Designing a nanobody against Arabidopsis At3g17800

The target is the chloroplastic UV-B-induced protein At3g17800 from Arabidopsis thaliana.

Target sequence: ASSASNDASSGSSPKPIAPLQLQSPAGQFLSQILVSHPHLVPAAVEQQLEQLQTDRDSQGQNKDSASVPGTDIVLYRRIAELKENERRRTLEEILYALVVQKFMEANVSLVPSVSPSSDPSGRVDTWPTKVEKLERLHSPEMYEMIHNHLALILGSRMGDLNSVAQISKLRVGQVYAASVMYGYFLKRVDQRFQLEKTMKILPGGSDESKTSVEQAEGTATYQAAVSSHPEVGAFAGGVSAKGFGSEIKPSRLRSYVMSFDAETLQRYATIRSREAVGIIEKHTEALFGKPEIVITPEGTVDSSKDEQIKISFGGMKRLVLEAVTFGSFLWDVESHVDARYHFVLN

Starting nanobody, numbered sequentially along the chain: EVQLVESGGGLVKPGGSLRLSCAASGFTFSDYAAAWFRQAPGKEREFVSGISSGGSTTYADSVKGRFTISRDNAKNSLYLQMNSLRAEDTAVYYCAAYKLGYLSTYDYWGQGTLVTVSS

Here is the predicted structure of the unmutated complex.
Amino acid sequence: ASSASNDASSGSSPKPIAPLQLQSPAGQFLSQILVSHPHLVPAAVEQQLEQLQTDRDSQGQNKDSASVPGTDIVLYRRIAELKENERRRTLEEILYALVVQKFMEANVSLVPSVSPSSDPSGRVDTWPTKVEKLERLHSPEMYEMIHNHLALILGSRMGDLNSVAQISKLRVGQVYAASVMYGYFLKRVDQRFQLEKTMKILPGGSDESKTSVEQAEGTATYQAAVSSHPEVGAFAGGVSAKGFGSEIKPSRLRSYVMSFDAETLQRYATIRSREAVGIIEKHTEALFGKPEIVITPEGTVDSSKDEQIKISFGGMKRLVLEAVTFGSFLWDVESHVDARYHFVLN
Amino acid sequence: EVQLVESGGGLVKPGGSLRLSCAASGFTFSDYAAAWFRQAPGKEREFVSGISSGGSTTYADSVKGRFTISRDNAKNSLYLQMNSLRAEDTAVYYCAAYKLGYLSTYDYWGQGTLVTVSS
Repeated sequence: ASSASNDASSGSSPKPIAPLQLQSPAGQFLSQILVSHPHLVPAAVEQQLEQLQTDRDSQGQNKDSASVPGTDIVLYRRIAELKENERRRTLEEILYALVVQKFMEANVSLVPSVSPSSDPSGRVDTWPTKVEKLERLHSPEMYEMIHNHLALILGSRMGDLNSVAQISKLRVGQVYAASVMYGYFLKRVDQRFQLEKTMKILPGGSDESKTSVEQAEGTATYQAAVSSHPEVGAFAGGVSAKGFGSEIKPSRLRSYVMSFDAETLQRYATIRSREAVGIIEKHTEALFGKPEIVITPEGTVDSSKDEQIKISFGGMKRLVLEAVTFGSFLWDVESHVDARYHFVLN
Repeated sequence: EVQLVESGGGLVKPGGSLRLSCAASGFTFSDYAAAWFRQAPGKEREFVSGISSGGSTTYADSVKGRFTISRDNAKNSLYLQMNSLRAEDTAVYYCAAYKLGYLSTYDYWGQGTLVTVSS
């Protein structure tokens, strides 16, 4: 007999389990399984990936048929394009369902939206601010880097999480998306670090001025990672160098990353698949809405109707930790799916 | 495959009119802001007109009152109605589409269509 009675919720409509609503037939199917039997999602995904592979193989055979005299090559090509777009969307939604399933396994609820509520305070952050589950999901070395990321974003307010700021919703969304990318990068690096640590082949050495050198290395390594994600730096742009330096701590993973050449660092900072990039954008849009844009008379794109939101620093910390965790899970999920389907990588 | 294909360019006398079209394919055009740029020989590319995804329009000062930008999202098409044409309007006209995402600005460009205004 199952323990189905663990669902103690009663009397209200359930909140969505994730902000992005899946629209493909596979995505809608996986969404139902996520709600009813989340432990079955990996098996359902394997079935969907087999179907995708079968469909791809069939399309290869149709290309051979298109070379037969009398075939409408224009119509055939358009059908193939539609099928390819459907496959891409389906693969994106498989990645998303697997990330959502990882959050469910961790007993962490995703924030469903970032919008003004009927809450009397007017704040958007009505979600719990307790973050211990999110913090525990990462290795100690990865968490050292996450802590420094939070220090850069929150600055001196890391000690005053009840403070409330009024800030651009677009800017918060940009920090969220950059934090997803940073979590993806960190997980990728951490997996390599943990393997080399276990095998005792880490780069190393003693340094008598280690605290001072590690502080400088941490700042330089973080700035290199942030320059591929300028939204993080821009969010913290009002934070003084004093606040930056006082909150940044030495980190073993940072020292390890300093051993990378620029080509390796750039490769690790790049999201491997278009589908993963697409999911970051769609997930962030589901949380924060589509940005409104204006094309200026100079021909540049600008955001002219950006909504202001009221959010506590504790709420902001919760969002950033969720974003980093999302990126970390996305790396694992993308690698798992790629091993089975071999989609086009960046 | 993503494409923006301009058409409607040609030779026209000063004071005349011309309508440029841009056909978009391979992406969800309705999510994008769109614009016309132009480049005369030996000059830098300059902004002509833009239209947001919601339909708000912007014009360079040099074309205000003479040019009208519009879009038809059902046909994935962008248009530029050019009236009261002058010799200085002679240029290659480019269609562009822009989307502001949370990770990047995404843009696509066409190959251009030549407009020549001469007597």

Nothing here is measured in a lab: every structure and every effect on binding is a model's prediction.

1. What do G50A and Y108S do to the nanobody's affinity for the target? They leave it about unchanged in the prediction. The methyl group of alanine turns a glancing CDR2 contact with target I295 into proper packing. Binder Y102 gains a hydrogen bond to the backbone of target F288, while binder T58 loses its bond to the backbone of I295, so gains and losses may cancel. Position 108 has no lasting contact either way. The starting design stays as the reference, the best so far, on which each variant is built.

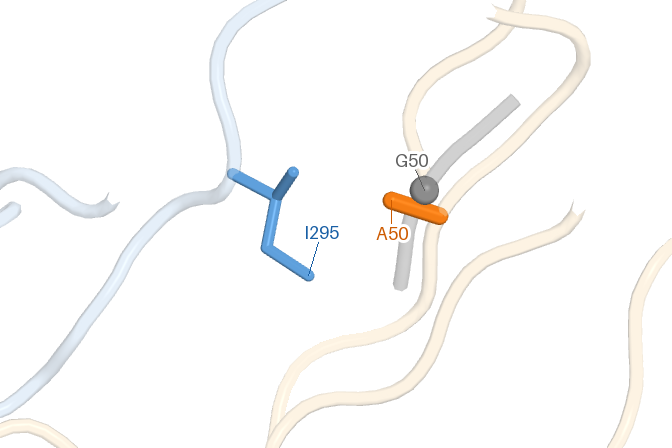
G50A beside target I295, with the old side chain in gray, the new one in orange and the target's residues in blue. Only one of the repeated predictions is pictured each time, with dashes for its possible hydrogen bonds; the text goes by what most predictions agree on, which may be fewer bonds.

2. Is a variant with G50Y, T58M and T105D likely to gain or lose affinity? It is predicted to lose it. The new Y50 rests on target I295 and hydrogen-bonds to the backbone of target I293, but binder A33 loses contact with both, and binder F47 leaves I295. Methionine at 58 also lacks the hydroxyl that bonded to the I295 backbone. The large ring may displace more than it adds, and the reference stands.

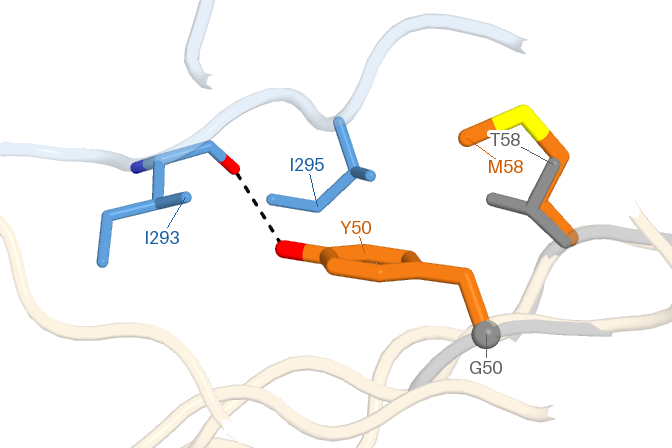
T58M and G50Y near target I293 and I295, with the old binder laid onto the new pose.

3. Is the effect of A33M, G50F and Y102V on affinity positive, negative or null? Strongly negative, by prediction. In the reference, Y102 of CDR3 lies among target L170, G173, Q174, T284, E285, F288 and P291, and hydrogen-bonds to the backbone of target G289. Valine is probably too small for that pocket, and the other swaps add bulk beside target I295. The model cannot place this variant reliably, so both explanations are tentative. None of the swaps is kept.

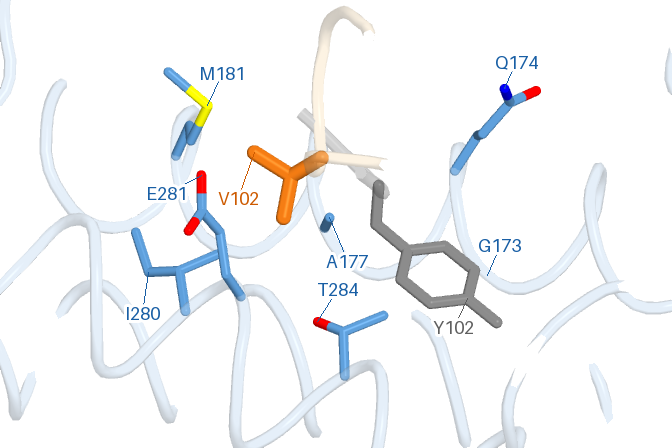
Y102V with target G173, Q174, A177, M181, I280, E281 and T284.

4. Would dropping the variant with T28E, S30D and Y98V mean missing a better binder? Probably not, as its predicted binding seems to decline. Positions 28 and 30 in CDR1 make no stable contact before or after. At 98, valine keeps target V301 and trades target I295 for I293. Further along CDR3, K99 loses its salt bridge to target E285, and the Y102 and L103 backbones lose their hydrogen bonds to target E281, which suggests a shifted loop. The reference is unchanged.

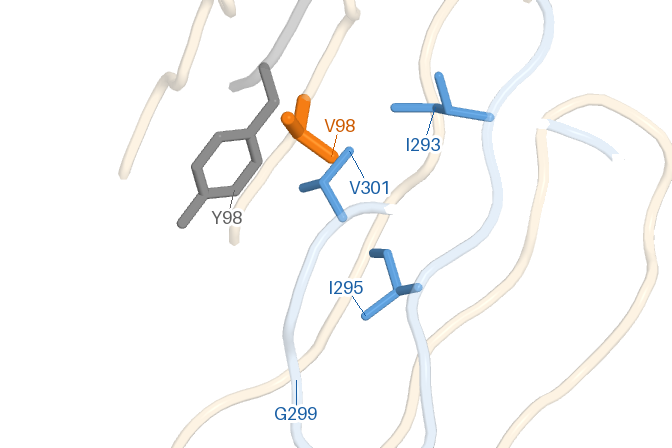
Y98V with target I293, I295, G299 and V301.

5. Does binding drop with A35R, Y106W and Y108H? No, it is predicted to climb. Alanine at 35 in CDR1 only grazes target I295, whereas arginine lies against it and hydrogen-bonds to the backbone of target G299. A long, greasy stem with a polar tip plausibly suits these strands. Binder W106 still leans on target E281 but loses the tyrosine's hydrogen bond, and H108 has no lasting contact. R35 is the likeliest contributor, though it is never tested alone. This variant becomes the reference.

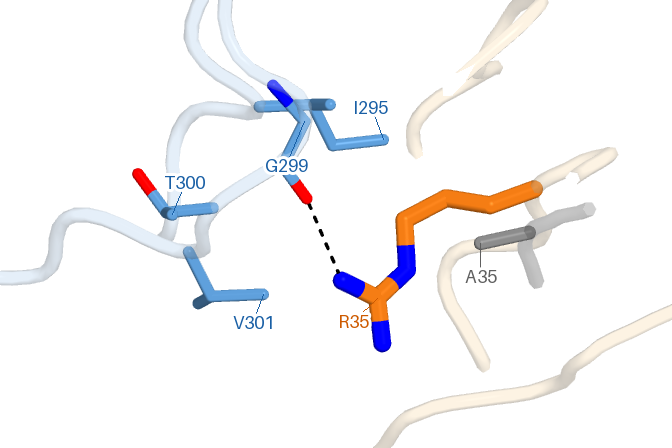
A35R with target I295, G299, T300 and V301.

6. What happens to affinity with Y98I, K99N and Y102A? It falls sharply in the model. Binder A102 keeps its backbone hydrogen bond to target E281, but of the ring's broad packing only target T284 remains. Neutral N99 cannot form the salt bridge to target E285, and I98 loses target I293. Emptying the pocket probably costs the most, although the three losses cannot be separated. The reference stays.

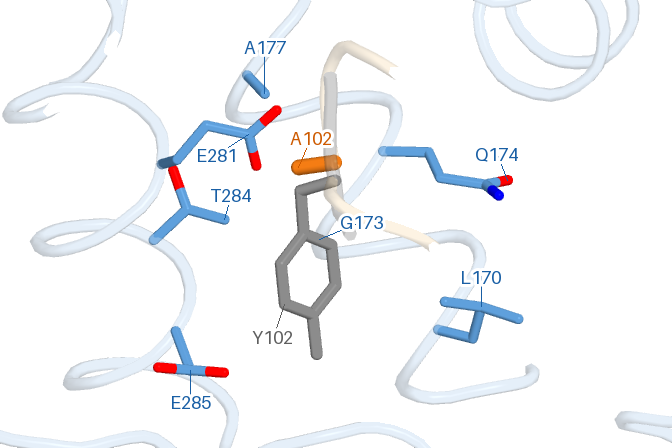
Y102A with target L170, G173, Q174, A177, E281, T284 and E285.

7. Should G26E, T28D and W106Y gain or lose affinity? A slight loss is predicted. In CDR1, E26 merely brushes target N85, R88 and R274, forming no salt bridge, and D28 finds no steady partner. Tyrosine at 106 recovers its hydrogen bond to target E281, while binder T58 loses its packing against target I295. These small changes point to no clear cause, and the swaps are set aside.

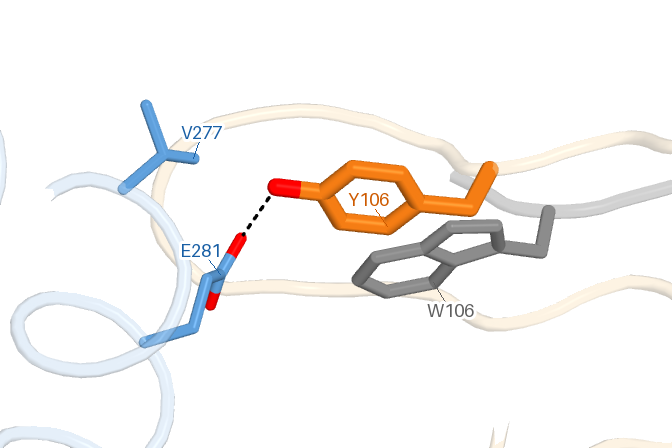
W106Y beside target V277 and E281.

8. Do Y98I, L100I and Y102M have a positive, negative or null effect? Slightly negative for computed affinity, so the reference holds. Binder M102 still lies against target L170, G173 and T284, though it gives up the tyrosine's other contacts, hydrogen bonds included. I100 keeps target L170 and I293 and trades P291 for V301. Variant 6 also carries Y98I and fares much worse, which suggests that a long hydrophobic residue at 102, the retained K99, or both soften the loss.

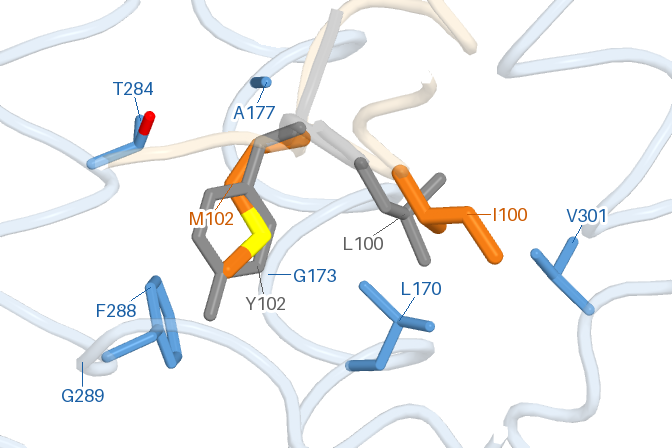
Y102M and L100I with target L170, G173, A177, T284, F288, G289 and V301.

9. Would skipping L103M and W106Y mean passing up a better binder? No, modelled binding slips a little. Binder L103 sits against target A177, M181 and I280, a hydrophobic patch on the helices. Methionine keeps M181 and I280 but leaves A177 for V277 and E281, while binder Y106 only skims E281. Compact leucine may fit the patch better, but either swap could be responsible. Neither is carried forward.

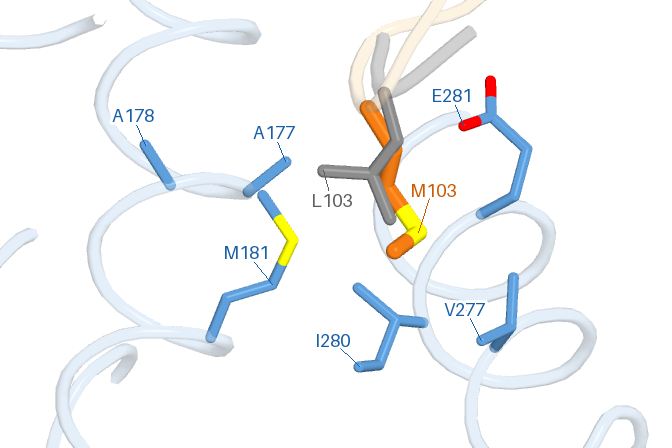
L103M with target A177, A178, M181, V277, I280 and E281.

10. Does binding drop with S52T, A97T, K99R, T105Y and W106Y? No, it edges up in the prediction. Threonine adds a methyl group at 52 in CDR2 and settles against target I295, which serine hardly reaches. R99 preserves the salt bridge to target E285. Binder T97 and Y105 make no stable contact, and Y106 touches target E281 only lightly. The added packing at 52 is a plausible source of the gain, but it is not isolated. All five swaps enter the new reference.

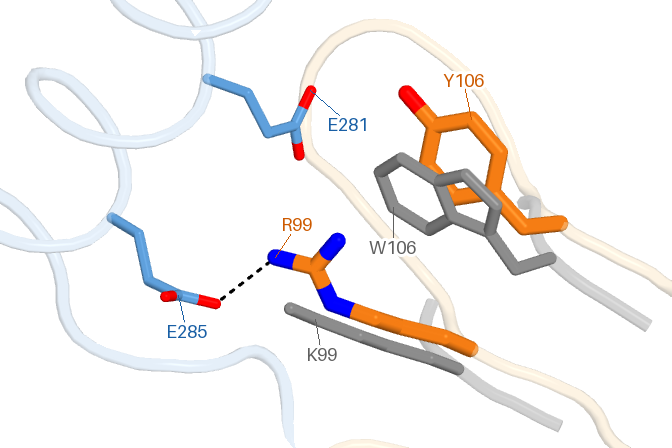
K99R and W106Y beside target E281 and E285.

11. What do T58Y and Y102H do to affinity? They lower predicted affinity greatly, and the model finds no dependable binding arrangement. The swaps remove the threonine that bonds to the backbone of target I295 and put a smaller, more polar ring where tyrosine meets target L170 and F288. Disturbing both sites at once may explain the result, but there are no trustworthy new contacts to check. The reference is retained.

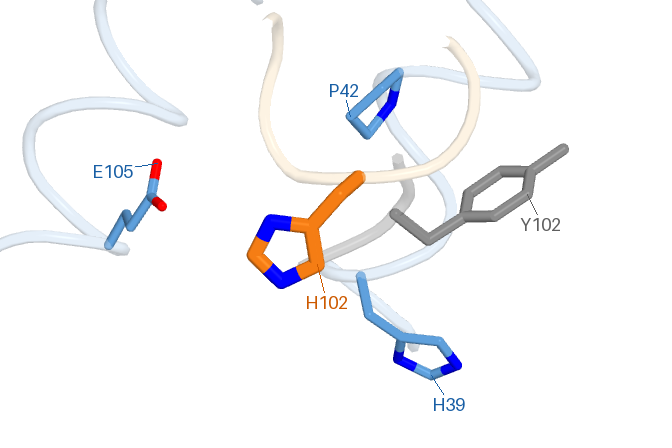
Y102H with target H39, P42 and E105, with the old binder laid onto the new pose.

12. Is the variant with Y98F, G101T and Y105T likely to gain or lose affinity? Likely neither, as computed affinity holds. F98 keeps the contacts with target I293 and V301, so the hydroxyl at 98 looks dispensable. T101 adds packing and a hydrogen bond to target E281, but the backbones of binder Y102 and L103 lose their bonds to it, and binder L100 leaves target L170. This looks like an even trade, and the reference does not change.

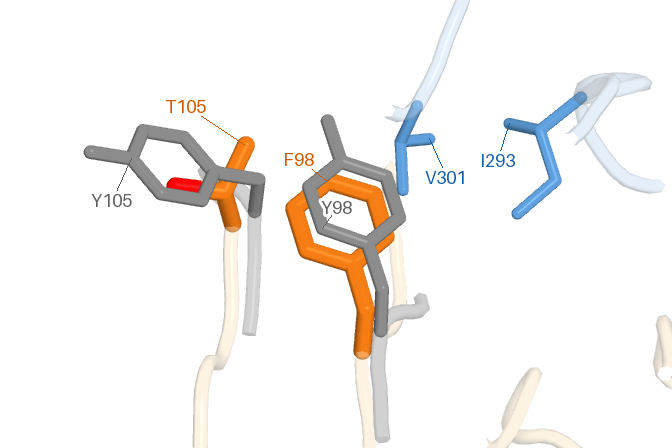
Y98F and Y105T with target I293 and V301.

13. Is the effect of S104M and Y105T positive, negative or null? Slightly positive for predicted affinity. Neither CDR3 residue does much directly: M104 just grazes target E281, and T105, like the tyrosine before it, has no steady contact. Their neighbours L103 and Y106 now press against E281, however, and Y106 regains its hydrogen bond there. The benefit may come from how the loop sits, since the backbone bonds lost in variant 12 survive here. This variant becomes the reference.

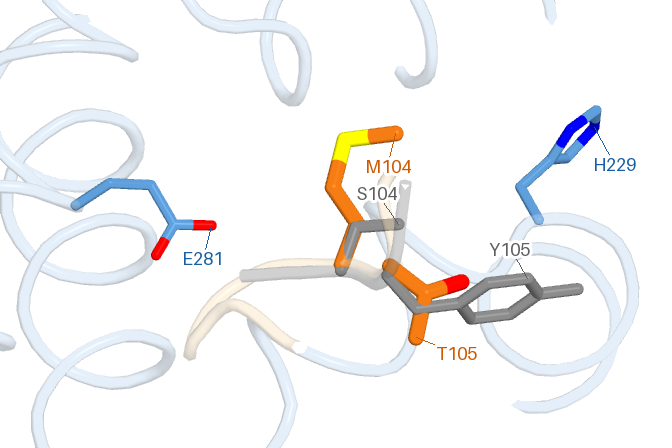
S104M and Y105T with target H229 and E281.

14. Would leaving out I51L mean missing a better binder? No, binding is predicted to decline. Isoleucine and leucine at this CDR2 position both make only marginal contact with target I295. Binder A33 even gains packing against target I293, and the M104 backbone gains a hydrogen bond to target E281. The contacts do not explain the loss, and I51 stays.

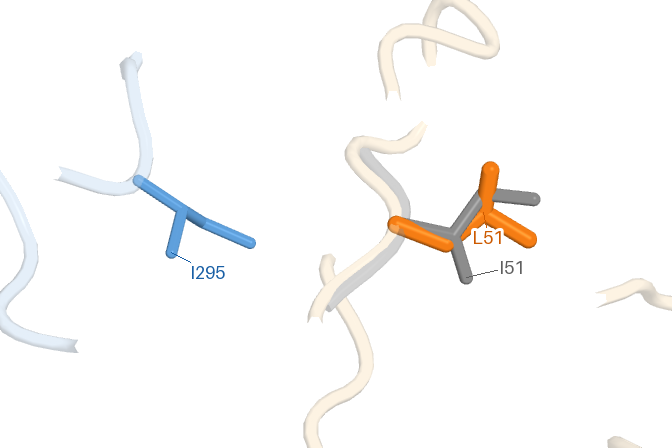
I51L beside target I295.

The best design overall is variant 13, which differs from the start by A35R, S52T, A97T, K99R, S104M and Y108H. It is predicted to bind far better than the starting nanobody, with a confidently modelled interface.

Final sequence: EVQLVESGGGLVKPGGSLRLSCAASGFTFSDYAARWFRQAPGKEREFVSGITSGGSTTYADSVKGRFTISRDNAKNSLYLQMNSLRAEDTAVYYCATYRLGYLMTYDHWGQGTLVTVSS

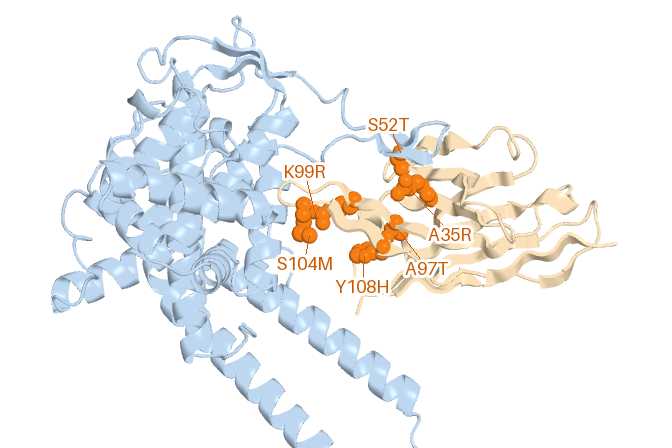
The final complex, with the target in pale blue, the binder in pale orange and the side chains that differ from the start as orange spheres.

On the target's helices, the predictions favor a CDR3 that combines hydrophobic bulk with a few polar anchors. Tyrosine at 102 fills the pocket bordered by target L170, T284 and F288, flanked by leucines at 100 and 103. A lysine or arginine at 99 pairs with target E285, while target E281 takes hydrogen bonds from binder Y106 and the backbone at 102 and 103.

Along the target's stretch from I293 to V301, they favor snug packing plus hydrogen bonds to the backbone. The binder supplies these with arginine at 35, threonines at 52 and 58, framework F47 and an aromatic ring at 98. Nearby, binder D31 pairs with target K290.

The predictions argue against small or more polar replacements for Y102, bulky residues at 50 and 58, and leucine at 51, and they show no benefit from extra acids at 26, 28 and 30. Only I51L is tested alone, so the other preferences are inferred from swaps made together.